Interviewer: The target is the PduH protein from Streptococcus, with this sequence: MPMFYQATKPVILIYKLGKVPEDKLTQLELGMEEEGIPFLKETIELSSESIVSLAHQAAQTSPLSVGLAINEREIVLHYRNLQTEQFFYRLSDYPNQSNRSLRILGTNAAKLVKGTPLIQDSALETSF

The starting minibinder has this sequence: SNKEKMDLFNAKVHAKHIELSEEFEDALVENDATGREEYDYWHDIFMEKFQAFMDALIYEVFVN

Modelled complex:
Amino acid sequence: MPMFYQATKPVILIYKLGKVPEDKLTQLELGMEEEGIPFLKETIELSSESIVSLAHQAAQTSPLSVGLAINEREIVLHYRNLQTEQFFYRLSDYPNQSNRSLRILGTNAAKLVKGTPLIQDSALETSF
Amino acid sequence: SNKEKMDLFNAKVHAKHIELSEEFEDALVENDATGREEYDYWHDIFMEKFQAFMDALIYEVFVN
């Protein structure tokens, strides 16, 4: 396989703020892994920006146009060409949500990249 | 409703994915793309086409 075109793989970016429950983060990641889309996590130590704004920045930075941000209480999925306040999905109070909803959120992040139909889940909020 | 918007989005994504996949395979055949470099060239072109479609669709369905 030629390495010159794949020296750095494009990834979904995930910005982590604060202490994040690793078991829930793992479920989110499994959704993307099962769909075969690579991701990169980056820890943000301090920020005055909202979780929604950070998710949008991740999407704008990602070569795959999909970004997430996760803090202690919520996860936001965003897409490059939306307005900052127009998050694609938000999972509020995710430590108390089912693992299935975490998994589906990760799966949908990957599906946005792959261009396959998204899975609907009632725990996933939209801004629309 | 948001459910209606999501259903519309999903239907359009599915249809476009099929359309572009067929166009990609046709391009490979039409150009006798038998090597990896030729495959990757067409693959990258059609991935860019799909990305442009997704950007437009997301804006159309969720912003407008």

Designer: Every structure and every effect on binding here is a computed prediction, not a measurement.

Interviewer: The first mutant is D7N/N10G/D40Y. The starting binder has no reliable placement on the target, so the old residues have no contacts to go by. Would these edits tighten or loosen the grip?

Designer: Loosen it, by prediction, and the placement stays uncertain. Glycine may destabilize the binder's first helix, but its effect can't be separated from the loss of two negative charges.

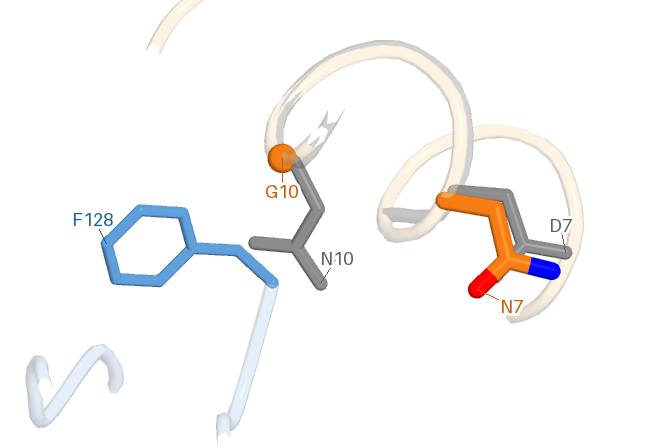
N10G and D7N are overlaid with target Phe128 in view, old side chains in gray, new ones in orange and target residues in blue. Dashes in these pictures mark polar contacts in a single prediction; the text goes by what most predictions agree on, which may be fewer bonds.

Interviewer: Before I put N10F alone on the order sheet, again with no trustworthy contacts for binder Asn10, does it hurt binding?

Designer: Yes, predicted binding suffers. With an aromatic ring replacing the small amide, the binder still finds no definite position, so contacts can't explain the drop. The start remains the best design so far.

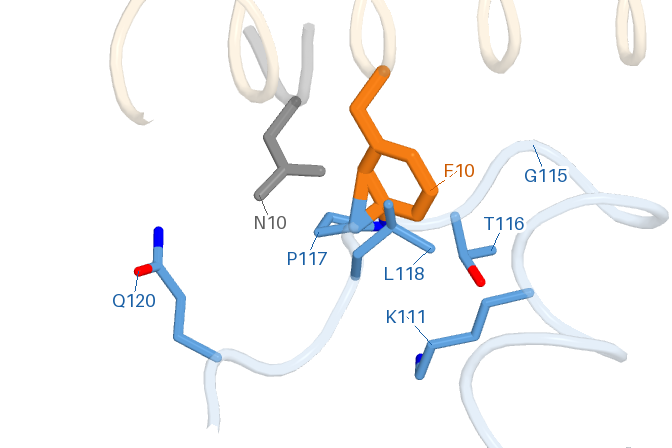
N10F is shown with target Gly115, Thr116, Pro117 and Leu118.

Interviewer: Determine whether binding rises after N2K/H17N/E22K, all in the first helix of that unplaced binder.

Designer: Yes, it is predicted to rise, and a clear complex emerges. Binder Lys2 hydrogen-bonds to the backbone of target Thr126 and lies against Phe128, while binder Asn17 bonds to the backbone of target Gly115. Binder Lys22 makes no lasting contact. The first two may anchor the helix to the target's loops, though no edit is tested alone. All three carry forward into the best design so far.

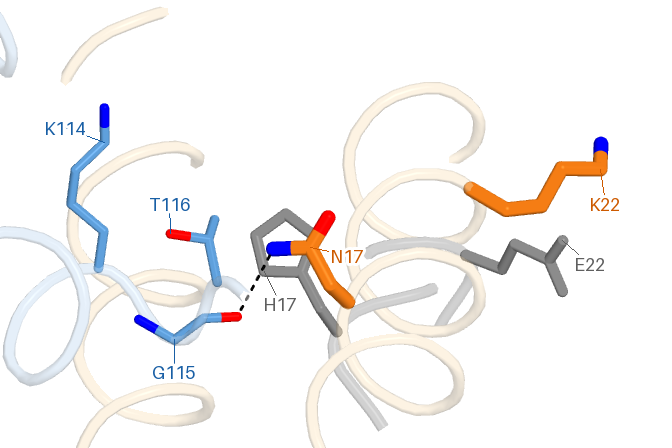
H17N and E22K are shown with target Lys114, Gly115 and Thr116.

Interviewer: In the binder's second helix, Asp55 rests against target Tyr79 and hydrogen-bonds to it, while its backbone bonds to target Asn81. Up, down, or flat: binding after D55G?

Designer: Down, in the prediction, with no dependable placement. Glycine removes the side chain and makes a helix more flexible, which this version of the binder may be unable to absorb.

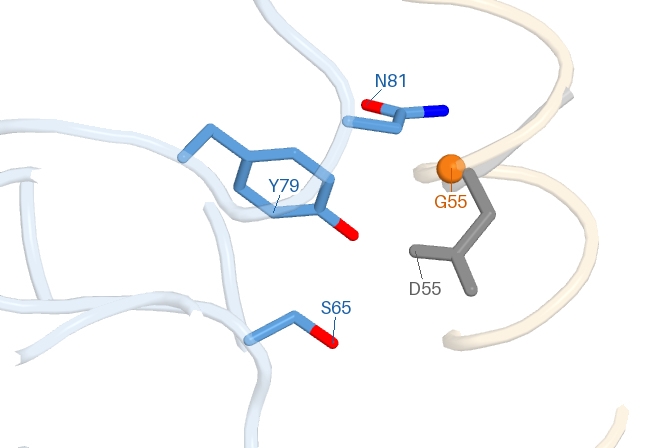
D55G is overlaid beside target Ser65, Tyr79 and Asn81.

Interviewer: Would D55S, replacing that same partner of target Tyr79 and Asn81, tighten or loosen the grip?

Designer: Neither, likely, as predicted binding is about the same. Binder Ser55 sits against target Asn81 without the old hydrogen bonds. Binder Phe9 and Met54 pick up target Phe88 and Tyr79, respectively, while binder Met6 and Val13 lose target Tyr89 and Pro117. These shifts may balance out, so the carboxylate seems dispensable. The best design so far keeps Asp55.

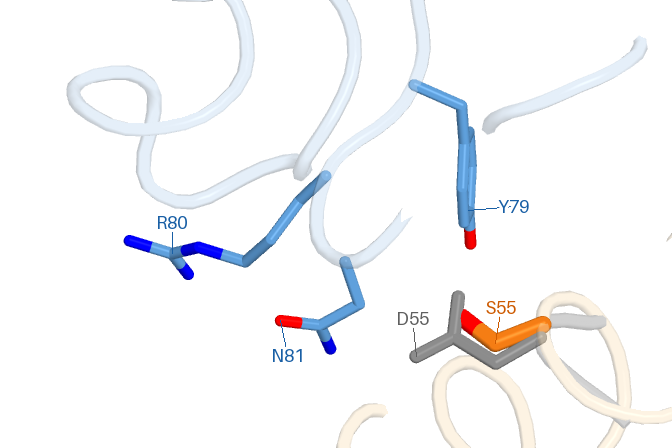
D55S is overlaid beside target Tyr79, Arg80 and Asn81.

Interviewer: Binder Lys2 holds target Thr126 and Phe128, binder Asn17 bonds to target Gly115, and binder Met47 grazes target Val113. Before I order K2Y/N17L/M47F, does it hurt binding?

Designer: Yes, predicted binding suffers badly, and the complex is no longer well defined. Leucine's side chain cannot hydrogen-bond, and tyrosine replaces a flexible amine with a bulky ring. Both links to the target's backbone may be lost, though the blame can't be divided among the edits.

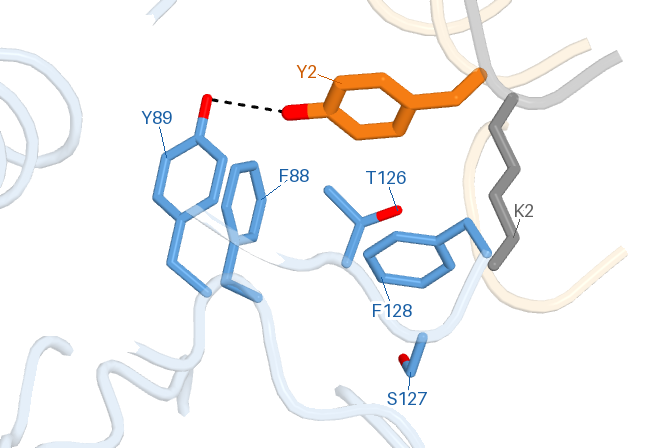
K2Y is shown with target Phe88, Tyr89, Thr126 and Phe128.

Interviewer: Determine whether binding rises after F9L/V13A/M54I. Binder Phe9 touches target Leu112 and Leu118, binder Val13 covers the target loop from Gly115 to Pro117, and binder Met54 meets target Leu112 and Gly115.

Designer: No, it is predicted to fall sharply, with no credible binding position. All three stay hydrophobic, but two shrink and one branches near the backbone. This suggests that the patch needs a matching shape as well as nonpolar chemistry.

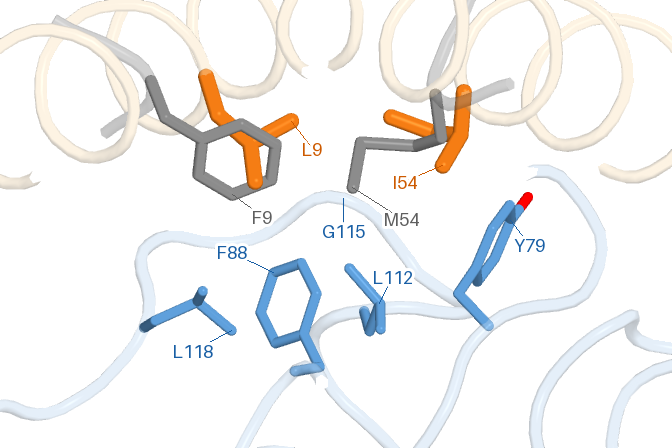
M54I and F9L are shown with target Phe88, Leu112, Gly115 and Leu118.

Interviewer: Binder Ile58 nestles against target Tyr79 and Leu82. Up, down, or flat after I58L?

Designer: Down, as computed, and the new contacts are uncertain. Leucine is the same size as isoleucine but branches farther out, so the fit here probably depends on side-chain shape.

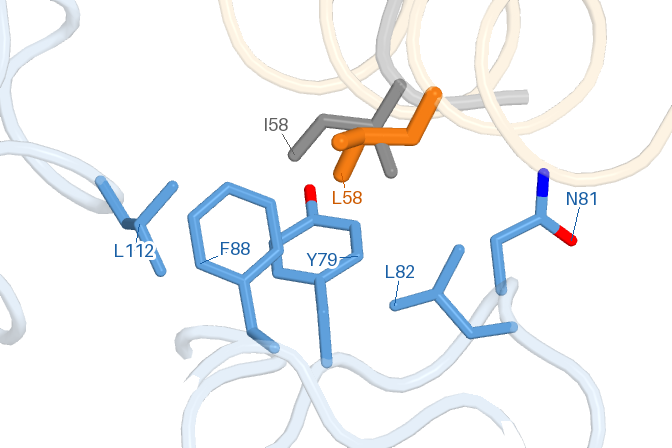
I58L is shown with target Tyr79, Leu82 and Phe88.

Interviewer: K2R/I58T/F62Y changes that same isoleucine and the lysine beside target Thr126. It also changes binder Phe62, which lies against target Phe88 and Phe128 and bonds through its backbone to target Gln86. Tighter or looser?

Designer: Much looser, the prediction says, with no settled placement. Threonine and tyrosine each bring a hydroxyl to a largely nonpolar contact, and burying one without a partner is costly. That is a plausible cause, although the arginine may contribute.

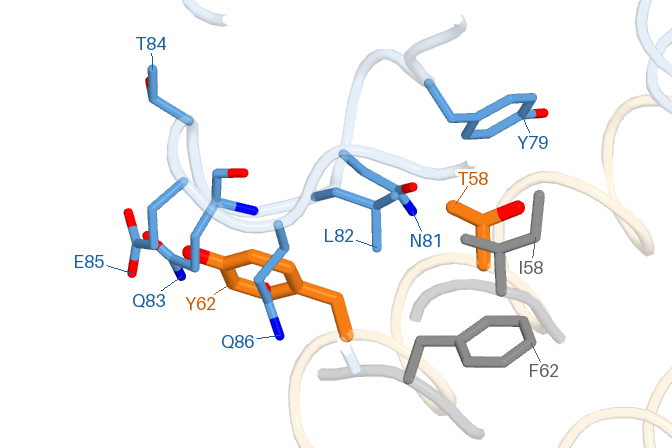
I58T and F62Y are overlaid beside target Tyr79, Leu82 and Gln86.

Interviewer: Before F62P goes on the order sheet, does giving up that ring against target Phe88 and Phe128 hurt binding?

Designer: Yes, modelled binding suffers severely, and the binder can't be placed reliably. Proline offers no aromatic surface and lacks the backbone hydrogen that a helix uses, so it may both cost packing and distort the end of the second helix.

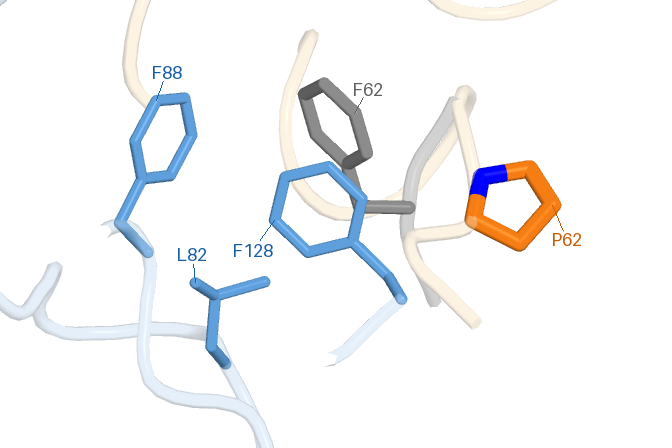
F62P is overlaid beside target Leu82, Phe88 and Phe128.

Interviewer: Determine whether binding rises after F9S/N10K/F62N. Binder Phe9 meets the target's Leu112 and Leu118, and binder Phe62 its Phe88 and Phe128. Binder Asn10 lies on target Pro117 and Leu118, bonding to the latter's backbone.

Designer: No, a steep fall is predicted, leaving no clear complex. Trading two aromatic rings for small polar groups probably strips away hydrophobic packing, and lysine may be too long to reproduce the asparagine's bond.

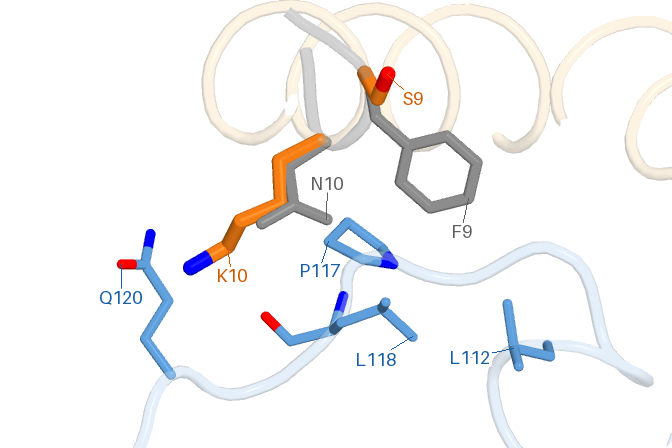
N10K and F9S are overlaid beside target Leu112, Pro117 and Leu118.

Interviewer: Binder Lys2 bonds to target Thr126, whereas binder Phe50 and Tyr59 only brush target Lys114 and Asn81, respectively. Up, down, or flat after K2L/F50P/Y59Q?

Designer: Down, by prediction, with no contacts I can trust. Proline may kink the second helix, and leucine can't supply lysine's hydrogen bond, but neither explanation is isolated.

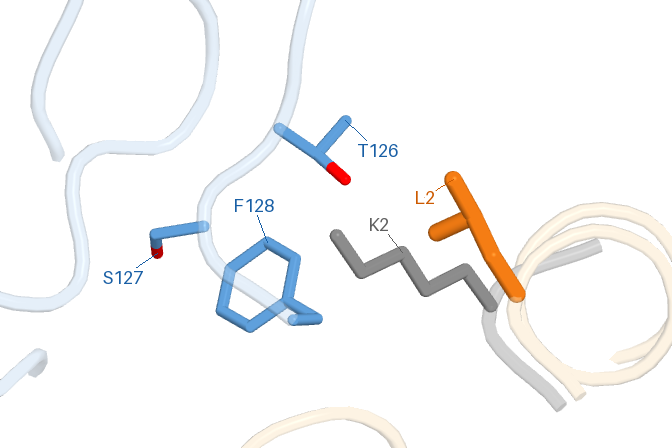
K2L is shown with target Thr126, Ser127 and Phe128.

Interviewer: Would F9M/D55Q/Y59Q tighten or loosen the grip? Binder Phe9 touches target Leu112 and Leu118, binder Asp55 bonds to target Tyr79 and Asn81, and binder Tyr59 skims that asparagine.

Designer: Loosen it greatly, as modelled, and the placement becomes unreliable. Since serine was tolerated at binder position 55, lost charge alone is an unlikely cause. Glutamine's extra length or the missing aromatic rings may matter more.

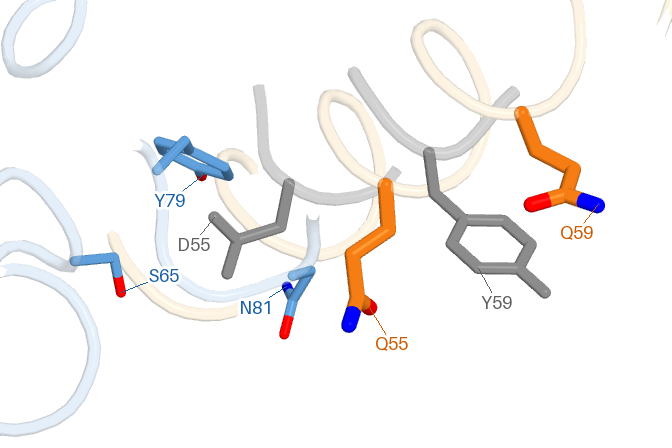
D55Q and Y59Q are shown with target Ser65, Tyr79 and Asn81.

Interviewer: Binder Met6 sits among target Tyr89, Leu118, Gln120 and Phe128, while binder Lys2 and Asp7 bond to target Thr126 and Gln120, respectively. Before I order K2T/M6E/D7S, does it hurt?

Designer: Yes, predicted binding suffers greatly, with no firm binding position. Glutamate would put a charge in a mostly hydrophobic spot, and the shorter threonine and serine may not reach the old partners. Any of these could contribute.

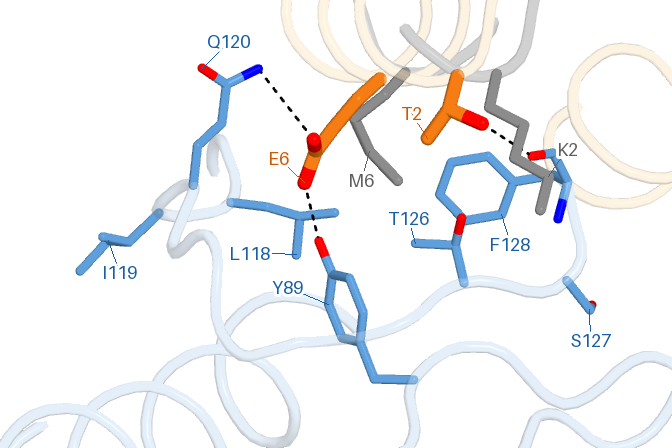
M6E and K2T are shown with target Tyr89, Leu118, Thr126 and Phe128.

Interviewer: Determine whether binding rises after K2T/D7E/I58V. It changes those same partners of target Thr126 and Gln120, plus the isoleucine against target Tyr79 and Leu82.

Designer: No, it is expected to fall, and the binder's position is again doubtful. Glutamate keeps the charge and valine keeps the branching, but all three edits alter side-chain length, which may spoil the fit.

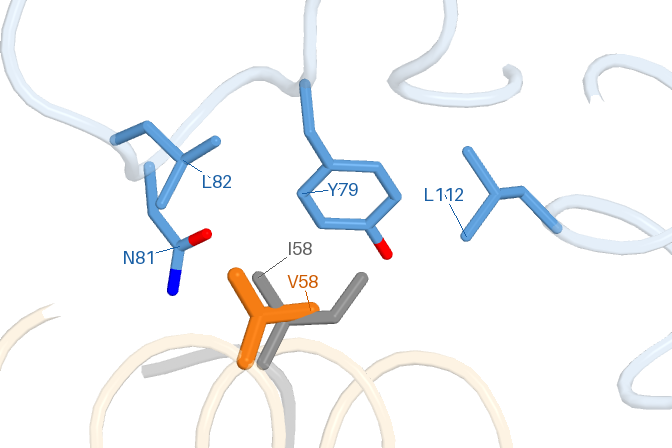
I58V is shown with target Tyr79, Leu82 and Leu112.

Interviewer: Binder Phe50 makes only glancing contact with target Lys114. Up, down, or flat: binding after F50V?

Designer: Up, and by a large predicted margin. Binder Val50 only skims target Val113, Lys114 and Gly115, but binder Met47 now settles against target Val113, and binder Phe9 reaches target Phe88. Valine's own contacts hardly explain the gain. Perhaps removing the bulky ring lets the helices seat better. F50V joins the best design so far.

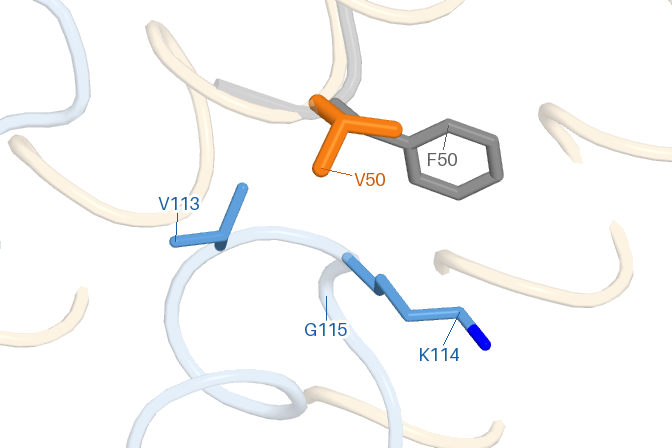
F50V is shown with target Val113, Lys114 and Gly115.

Interviewer: Binder Lys3 just reaches target Gln120. Would K3H tighten or loosen the grip?

Designer: Neither, likely, going by the prediction. Binder His3 has no consistent contact with the target, and there was probably little to lose at this edge. The lysine stays.

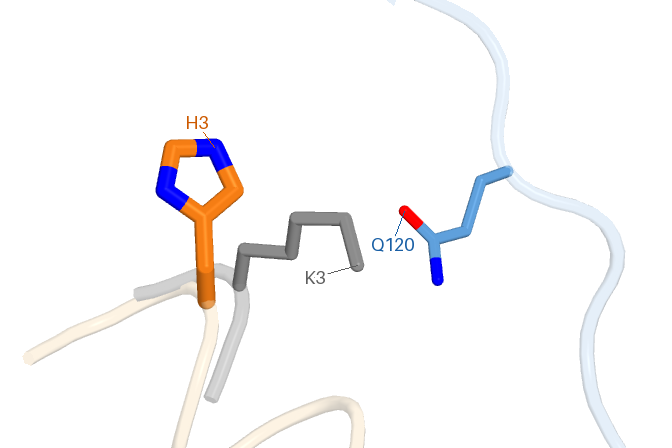
K3H is shown with target Gln120.

Interviewer: Binder Asn17 bonds to target Gly115, binder Met54 touches target Leu112 and Gly115, and binder Ile58 now meets target Tyr79, Leu82 and Phe88. Before I order N17Q/M54S/I58Y, does it hurt?

Designer: Yes, computed binding suffers heavily, and no convincing complex remains. Serine may leave a gap, tyrosine may crowd a spot where even leucine fared poorly, and glutamine may misplace the amide. Their separate shares are unknown.

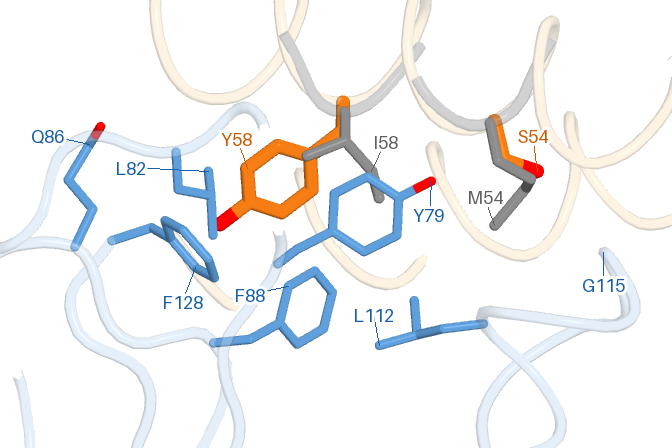
I58Y and M54S are overlaid beside target Tyr79, Leu82, Phe88 and Leu112.

Interviewer: Determine whether binding rises after H14E/N17H/D55G. Binder His14 rests on target Pro117, and binder Asn17 bonds to target Gly115. Binder Asp55 bonds to target Tyr79 and Asn81 and now forms a salt bridge with target Arg80.

Designer: No, predicted binding stays about flat, so these edits aren't kept. Binder Glu14 still rests on target Pro117, and binder Gly55 retains only the backbone bond to target Asn81. Binder His17 bonds to the backbones of target Lys114 and Gly115 and lies against Gly115 and Thr116. D55G alone was unfavorable earlier, so the histidine's contacts may compensate, or the Val50 binder may be more forgiving.

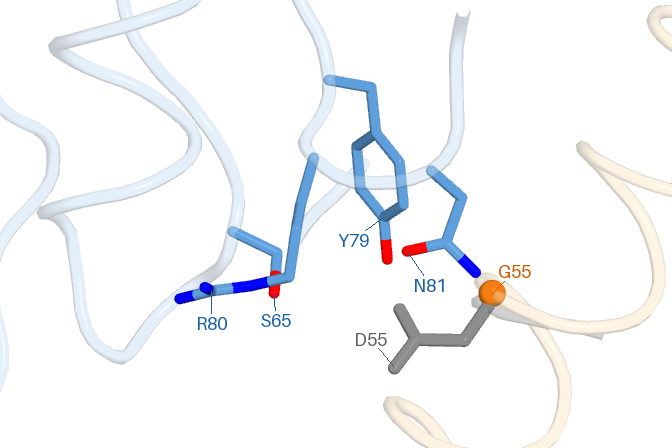
D55G is shown with target Ser65, Tyr79, Arg80 and Asn81.

Interviewer: Which design comes out best overall?

Designer: The one carrying N2K/H17N/E22K/F50V, which has a confidently modelled interface and is predicted to bind far better than the start: SKKEKMDLFNAKVHAKNIELSKEFEDALVENDATGREEYDYWHDIFMEKVQAFMDALIYEVFVN

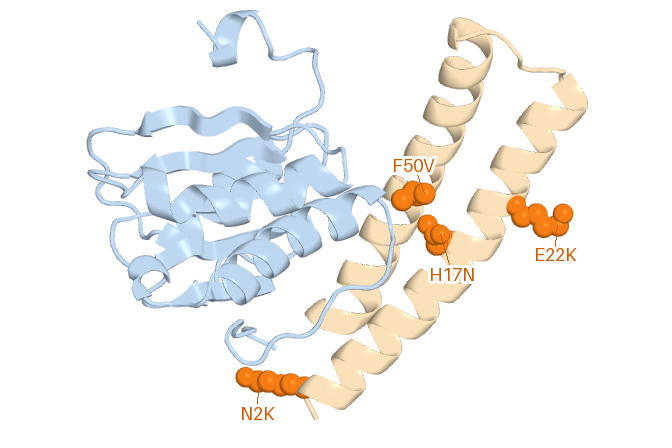
The whole final complex has the target in pale blue and the binder in pale orange, with side chains that differ from the start as orange spheres.

Interviewer: What does this target want from a binder?

Designer: The predictions favor closely fitted hydrophobic side chains on both helices. Binder Met6, Phe9 and Phe62 gather around target Phe88, binder Val13 covers the target loop at Pro117, and binder Met47 and Met54 meet target Val113 and Leu112. Single edits give the clearest preferences: isoleucine over leucine at binder position 58, phenylalanine over proline at 62, and compact valine over phenylalanine at 50.

Around that core, they favor polar groups that reach the backbone of the target's loops: binder Lys2 to target Thr126, binder Asn10 to target Leu118, and asparagine, or possibly histidine, at binder position 17 to target Gly115. Support for these comes mostly from combined edits. Binder Asp7 and Gln51 add bonds to target Gln120 and Ser65, while binder Asp55 appears replaceable by serine.

The predictions argue against shrinking the core side chains, making them polar or charged, or putting proline in the helices, and they tolerate glycine only in some settings.